Antibody variants against ribosomal protein uL29

The target is large ribosomal subunit protein uL29 from Cyanophyceae: MPLPKIDDWRELSDEEISEQILATKKELFELRLQKATRQLEKPHLVRHAKHKLAQLMLLESQRTAAAKEK

The starting antibody Fv, numbered sequentially along each chain: VH: EVQLVESGGGLVKPGGSLRLSCAASGFTFSIFSMHWVRQTPEKRLEWVATISFGGDETYFPDSVKGRFTISRDNAKNSLYLQMNSLRAEDTAVYYCARGVGGGAKYSHVYMLVWGQGTTVTVSS VL: DIVMTQTPLSLSVTPGQPASISCKSSQRLLDSFGLRFLNWYLQKPGQSPQLLIYYASKRASGVPDRFSGSGSGTDFTLKISRVEAEDVGVYYCMQSGQYPYTFGGGTKVEIK

The two are predicted to dock like this:
Amino acid sequence: MPLPKIDDWRELSDEEISEQILATKKELFELRLQKATRQLEKPHLVRHAKHKLAQLMLLESQRTAAAKEK
Amino acid sequence: EVQLVESGGGLVKPGGSLRLSCAASGFTFSIFSMHWVRQTPEKRLEWVATISFGGDETYFPDSVKGRFTISRDNAKNSLYLQMNSLRAEDTAVYYCARGVGGGAKYSHVYMLVWGQGTTVTVSS
Amino acid sequence: DIVMTQTPLSLSVTPGQPASISCKSSQRLLDSFGLRFLNWYLQKPGQSPQLLIYYASKRASGVPDRFSGSGSGTDFTLKISRVEAEDVGVYYCMQSGQYPYTFGGGTKVEIK
Repeated sequence: MPLPKIDDWRELSDEEISEQILATKKELFELRLQKATRQLEKPHLVRHAKHKLAQLMLLESQRTAAAKEK
Repeated sequence: EVQLVESGGGLVKPGGSLRLSCAASGFTFSIFSMHWVRQTPEKRLEWVATISFGGDETYFPDSVKGRFTISRDNAKNSLYLQMNSLRAEDTAVYYCARGVGGGAKYSHVYMLVWGQGTTVTVSS
Repeated sequence: DIVMTQTPLSLSVTPGQPASISCKSSQRLLDSFGLRFLNWYLQKPGQSPQLLIYYASKRASGVPDRFSGSGSGTDFTLKISRVEAEDVGVYYCMQSGQYPYTFGGGTKVEIK
């Protein structure tokens, strides 16, 4: 299963990026809780959520930098 | 323009099968979870199925679990709902909807984009 | 399953007057981040549902500010400060905090 690339997220608005970051943080928190209680059936979901979060946060940082340069 | 267009609805006898399709355009389909929601003749909305952006997580309510299968083809920007062992209670307008990205099990969902719906009638 | 109960079942409103719709859930809709997974949709006659409010109180893009959402725990409210003719339709609340996602039964709003 291919993971999304950072360019796949670029069409999202700044508000959508912020909402996706928040949703992904919640997802990661809940996955980590399930892992800690040995209820996590699909461990790769933690890695996928971490990857997505990193991409979204990088994109957010790039947009903040671009706005300051204007 | 962001669009979802459903097709494949029709009249079917109880016990029959139908396959619904949803064509997506105007956005990067492969990063969003996708959903099917149906509206009964009584105008109630019922969530029917969820699929993760990559297609490897699916979820269903008990009312359709085991009878319905959801799938997607990210290369074709298409979402599918395979409906088997149809019952009269499955009669509804079926909408596809774009969710918020991420894993389907723990993702918050609000459905900003909806298709126009396709009608499924299950009647003897 | 979380049961979503909407009241009233229908409203007939004089144009320009306020309207208020209640949605009660059988379980709390609050996660550990303080997010309330309660959404409001409007289905205008002959149209698909459209998102009005997400996270209980956030307006979707393009939704007029006469629409506001509030509430927490199990009790949620959608308010329309001044009802206009274009606001007619059926309003649905939806919880997306846990599977199965469930909708309220709908509230029909019409102009008298």

All the structures and binding outcomes here are computational predictions, not measured results.

The first trial is F to L at heavy position 32, in CDR-H1. From what the model says, this likely diminishes binding. The phenylalanine rests against target L12, and the leucine variant cannot be placed reliably. Leucine is still hydrophobic, so the site may need the broader surface of a ring. The starting sequence remains the working design.

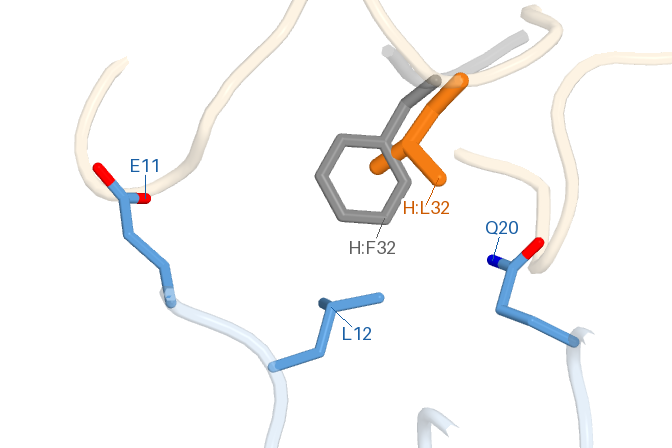
Heavy F to L at position 32, with the old side chain gray, the new one orange, and target E11, L12 and Q20 blue. Throughout, dashed lines are the polar contacts of just the one model drawn; a bond that most other predictions lack is treated as absent in the text.

Bottom line on G to E at heavy position 101, in CDR-H3: poorer predicted binding. The glycine backbone hydrogen bonds to target Q20 and K52. There is no dependable structure with glutamate, but a loop that approaches this closely may have little room for a side chain. Glycine stays.

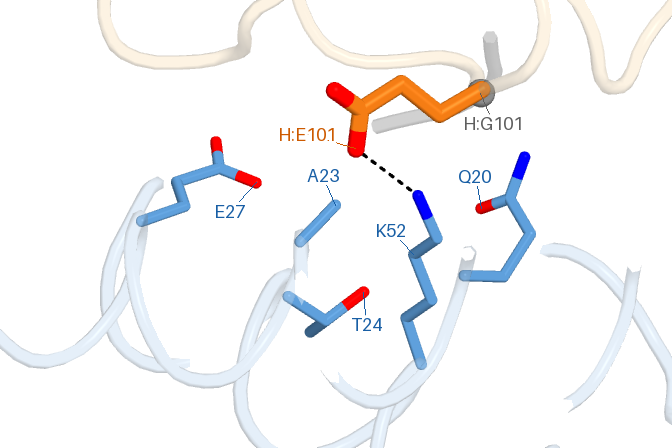
Heavy G to E at position 101, with target Q20, A23, T24, E27 and K52.

A quick pass on F to N at light position 33, in CDR-L1: it seems to hurt modelled binding. The ring lies against target L22, K25, K26 and F29, a largely nonpolar surface if you include the lysine stems. The variant's contacts are uncertain, but a small polar amide would probably cover that patch poorly. The mutation is dropped.

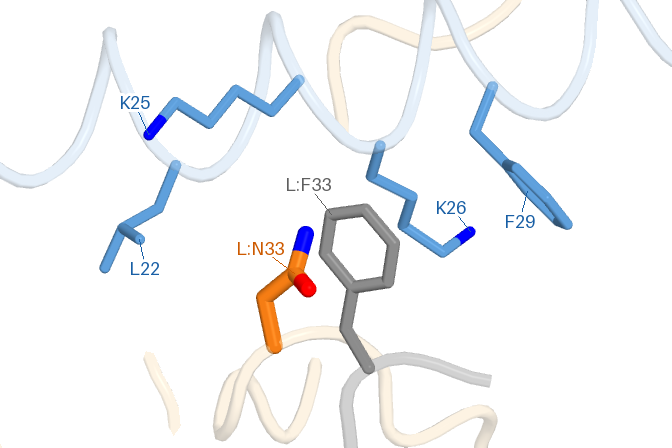
Light F to N at position 33, with target L22, K25, K26 and F29.

With F to P at heavy position 53, in CDR-H2, binding is predicted to be impaired. Phenylalanine sits against target P4, a common pairing of an aromatic face with a proline ring. The variant has no convincing placement. Proline removes that face and restricts the backbone, and either could matter, so heavy F53 stays.

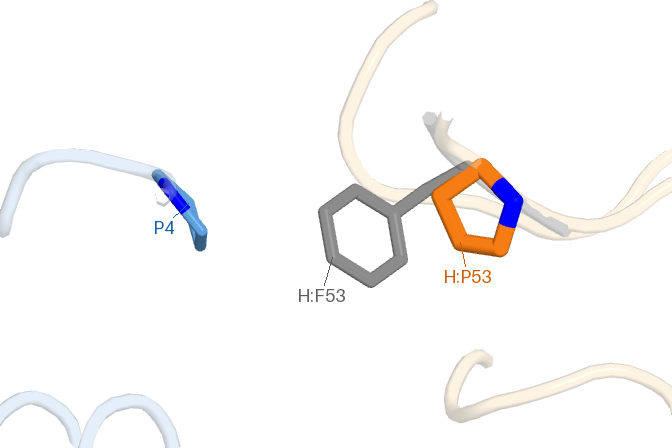
Heavy F to P at position 53, with target P4.

After I to G at heavy position 31, in CDR-H1, the binder is expected to hold the target more loosely than the working design does. Isoleucine nestles against target D8 and W9. The model cannot settle the new complex, but glycine presumably gives up that packing and loosens the loop. Isoleucine is kept.

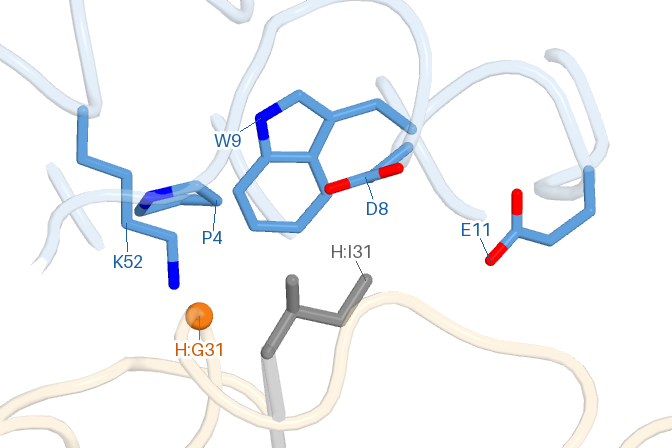
Heavy I to G at position 31, with target residues including D8 and W9.

Next evaluated is Y to I at light position 55, in CDR-L2, which is computed to bind more weakly than the working design. Tyrosine both leans on target E19 and hydrogen bonds to it. Where isoleucine would sit is unclear, but its side chain cannot donate that bond, which may explain the loss. Tyrosine stays.

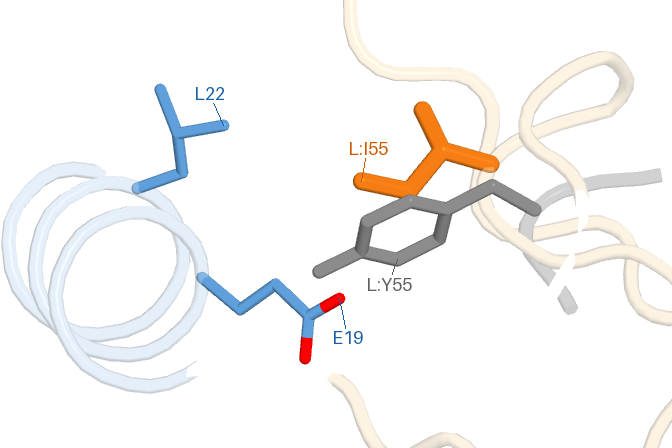
Light Y to I at position 55, with target E19 and L22.

Going by the model, L to G at heavy position 112, in CDR-H3, likely has little effect on binding. Leucine only grazes target E16, and glycine makes no consistent contact, so this side chain appears to contribute little to the interface. The working design keeps its leucine.

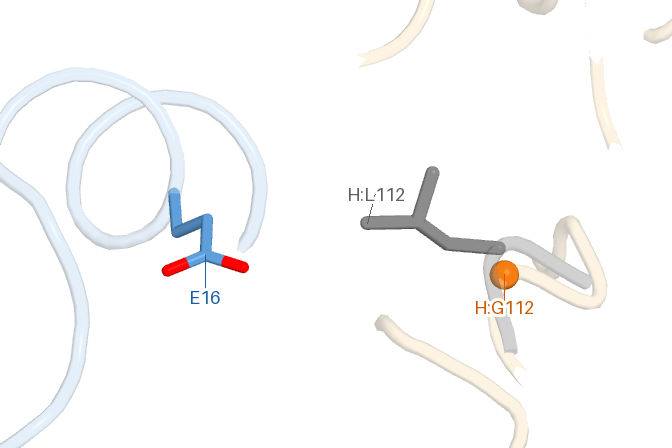
Heavy L to G at position 112, with target E16.

The bottom line on G to S at heavy position 103, in CDR-H3, is poorer predicted binding. This glycine has no persistent contact with the target and the serine variant yields no trustworthy structure, so contacts don't explain the result. The loop may need a backbone shape that favors glycine, which is retained.

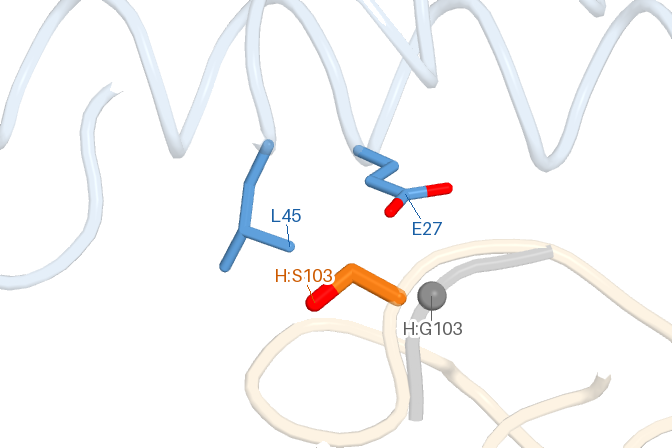
Heavy G to S at position 103, with target E27 and L45.

On a quick pass, E to Y at heavy position 57, in CDR-H2, seems to help predicted binding. Glutamate lies against target L45. Tyrosine keeps that contact and adds packing and a hydrogen bond with target E27. A neutral donor plausibly suits this acidic neighbor better than another negative charge does.

The whole binder also shifts. Heavy F53 gains contact with target W9 and K52, and heavy D56 with target L45. Meanwhile heavy Y106 leaves target E30, and light D31 loses its packing and salt bridge with target K26. The gain may therefore reflect the new seating as well as the local bond. This variant becomes the working design.

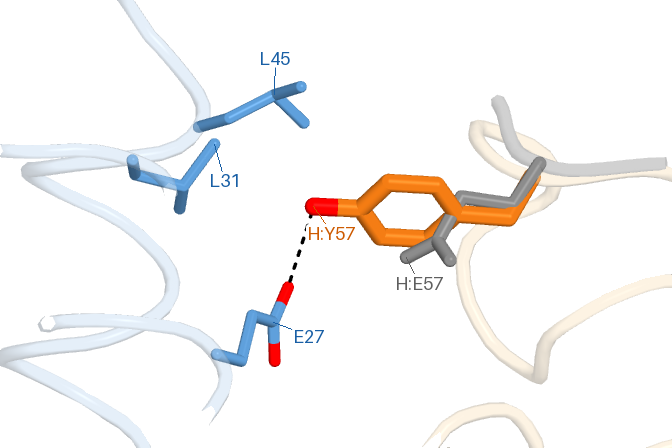
Heavy E to Y at position 57, with the old binder laid onto the new pose beside target E27, L31 and L45.

Under Y to E at heavy position 106, in CDR-H3, modelled binding is severely impaired. In the working design the ring lies along a target helix at A23, K26 and E27. No reliable arrangement emerges for glutamate, which probably sacrifices that packing while bringing a like charge toward target E27. The mutation is discarded.

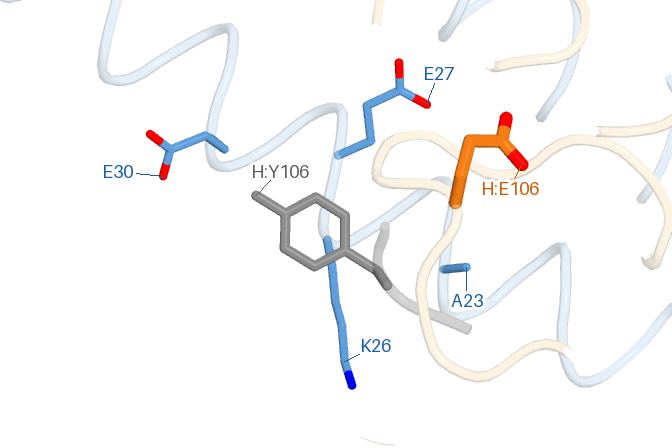
Heavy Y to E at position 106, laid onto the earlier design's pose, with target A23, K26, E27 and E30.

After T to E at heavy position 28, in CDR-H1, the predicted grip is far looser than the working design's. Threonine touches target D8 and hydrogen bonds to target E11 through both side chain and backbone. The variant's geometry is unresolved, but replacing a hydroxyl with a carboxylate beside these acids would likely cause repulsion. Threonine stays.

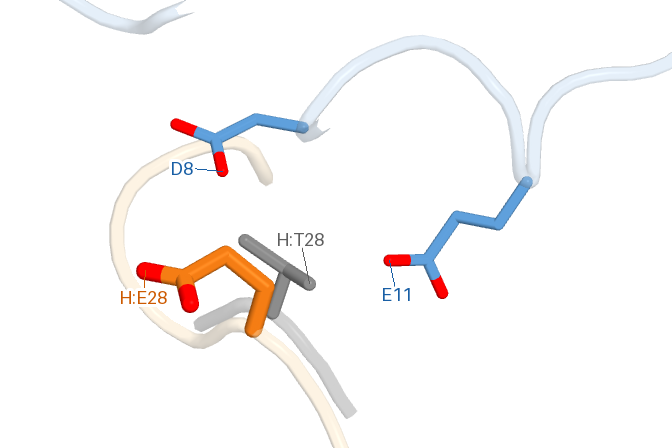
Heavy T to E at position 28, laid onto the earlier design's pose, with target D8 and E11.

The next trial evaluates I to P at heavy position 31, and this binder is predicted to bind more weakly than the working design. Isoleucine now contacts target P4, D8 and W9, while proline's contacts cannot be assigned. Although nonpolar, proline may lack the reach or may bend the loop unfavorably. It is not carried forward.

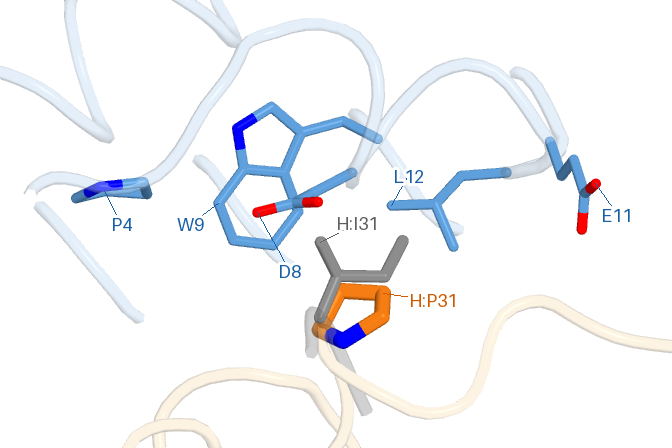
Heavy I to P at position 31, with target P4, D8, W9, E11 and L12.

From what the model says, I to R at heavy position 31 likely diminishes binding a great deal. Arginine might look like a partner for target D8, but it replaces isoleucine's packing there and against target P4 and W9, and no clear complex results. Together with glycine and proline, this suggests the site needs compact hydrophobic bulk. Isoleucine stays again.

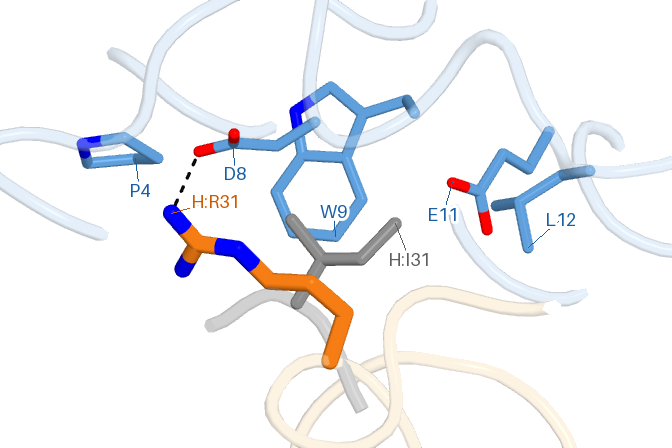
Heavy I to R at position 31, with target P4, D8, W9, E11 and L12.

Bottom line on G to N at heavy position 54, in CDR-H2: greatly improved predicted binding. Glycine only brushes target M1, and asparagine only brushes target M1 and H48, so direct contacts hardly explain a gain this large.

Elsewhere, heavy D56 gains packing and a hydrogen bond with target H48, and heavy I31 reaches target L12. The backbones of heavy G103 and H108 lose hydrogen bonds to target Q20 and E19 respectively, and heavy Y110 loses its bond to target E16. Asparagine may act indirectly, by favoring a CDR-H2 shape that presents heavy D56 well. It joins heavy Y57 in the working design.

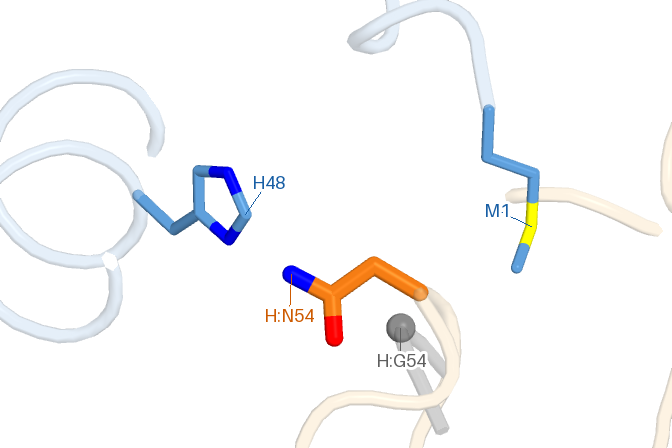
Heavy G to N at position 54, with target M1 and H48.

A quick pass on F to Y at heavy position 32: it seems to help computed binding. By now phenylalanine rests on target E11 and L12. Tyrosine preserves that packing and adds a hydrogen bond to target E11, so the extra hydroxyl is the likely source of the gain. The mutation is carried forward.

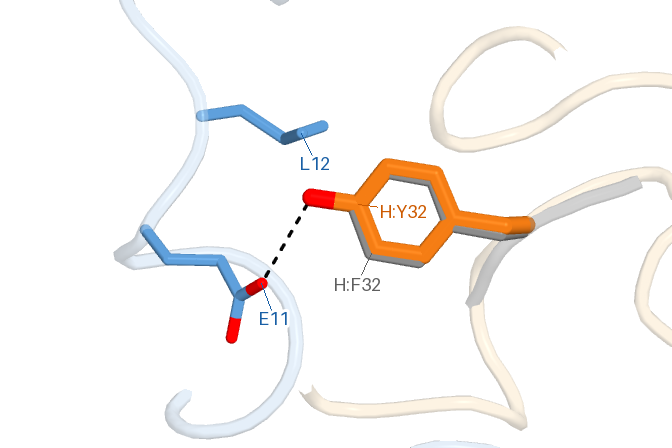
Heavy F to Y at position 32, with target E11 and L12.

With Y to W at heavy position 32, predicted binding is impaired. Tryptophan still meets target L12 but loses the packing and hydrogen bond with target E11. Light K58 gains packing against target E15, but heavy I31 loses contact with target E11. Hydrogen bonds also disappear from the heavy G102 backbone to target K52 and from light Y55 to target E19. Given the leucine result too, the site seems to prefer a single aromatic ring, ideally with a hydroxyl. Tyrosine stays.

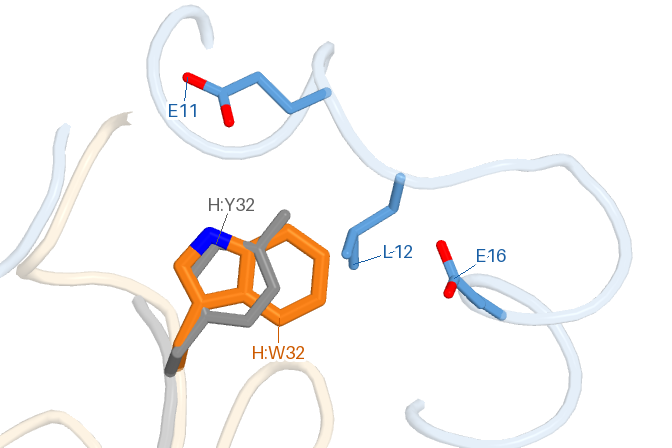
Heavy Y to W at position 32, with target E11, L12 and E16.

The best design overall carries three heavy chain mutations: F to Y at position 32, G to N at position 54 and E to Y at position 57. It is predicted to bind far better than the start, and its interface is modelled with confidence.

Its sequence is: VH: EVQLVESGGGLVKPGGSLRLSCAASGFTFSIYSMHWVRQTPEKRLEWVATISFNGDYTYFPDSVKGRFTISRDNAKNSLYLQMNSLRAEDTAVYYCARGVGGGAKYSHVYMLVWGQGTTVTVSS VL: DIVMTQTPLSLSVTPGQPASISCKSSQRLLDSFGLRFLNWYLQKPGQSPQLLIYYASKRASGVPDRFSGSGSGTDFTLKISRVEAEDVGVYYCMQSGQYPYTFGGGTKVEIK

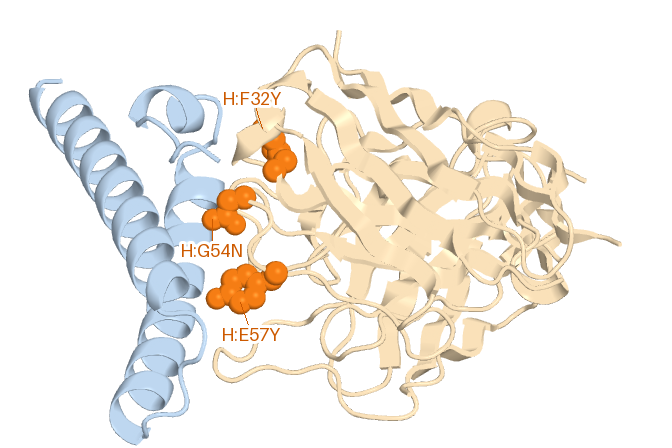
The whole final complex, with the target pale blue, the binder pale orange and the side chains that differ from the start as orange spheres.

Against this target, the predictions favor an interface led by the heavy chain, with neutral hydrogen bond donors facing the target's glutamates. Heavy T28 and Y32 engage target E11, heavy Y57 engages target E27, and light Y55 engages target E19. Tyrosine suits the job because it can pack and donate at once. Light K58 adds a salt bridge to target E15, though that position is untested.

They also favor hydrophobic bulk at heavy I31 and F53 around target W9, and an aromatic ring at heavy Y106 along target K26, E27 and E30. Asparagine is preferred to glycine at heavy position 54, perhaps because it helps heavy D56 meet target H48, while glycine fares better than the replacements tried at heavy positions 101 and 103. Light F33 is preferred to asparagine in the starting design, although it is not among the final design's main contacts.

The changes predicted to cost most are glutamate at heavy position 28 or 106, beside target acids, and arginine at heavy position 31. The model also disfavors glycine or proline at heavy position 31, proline at heavy position 53, leucine or tryptophan at heavy position 32, and isoleucine at light position 55.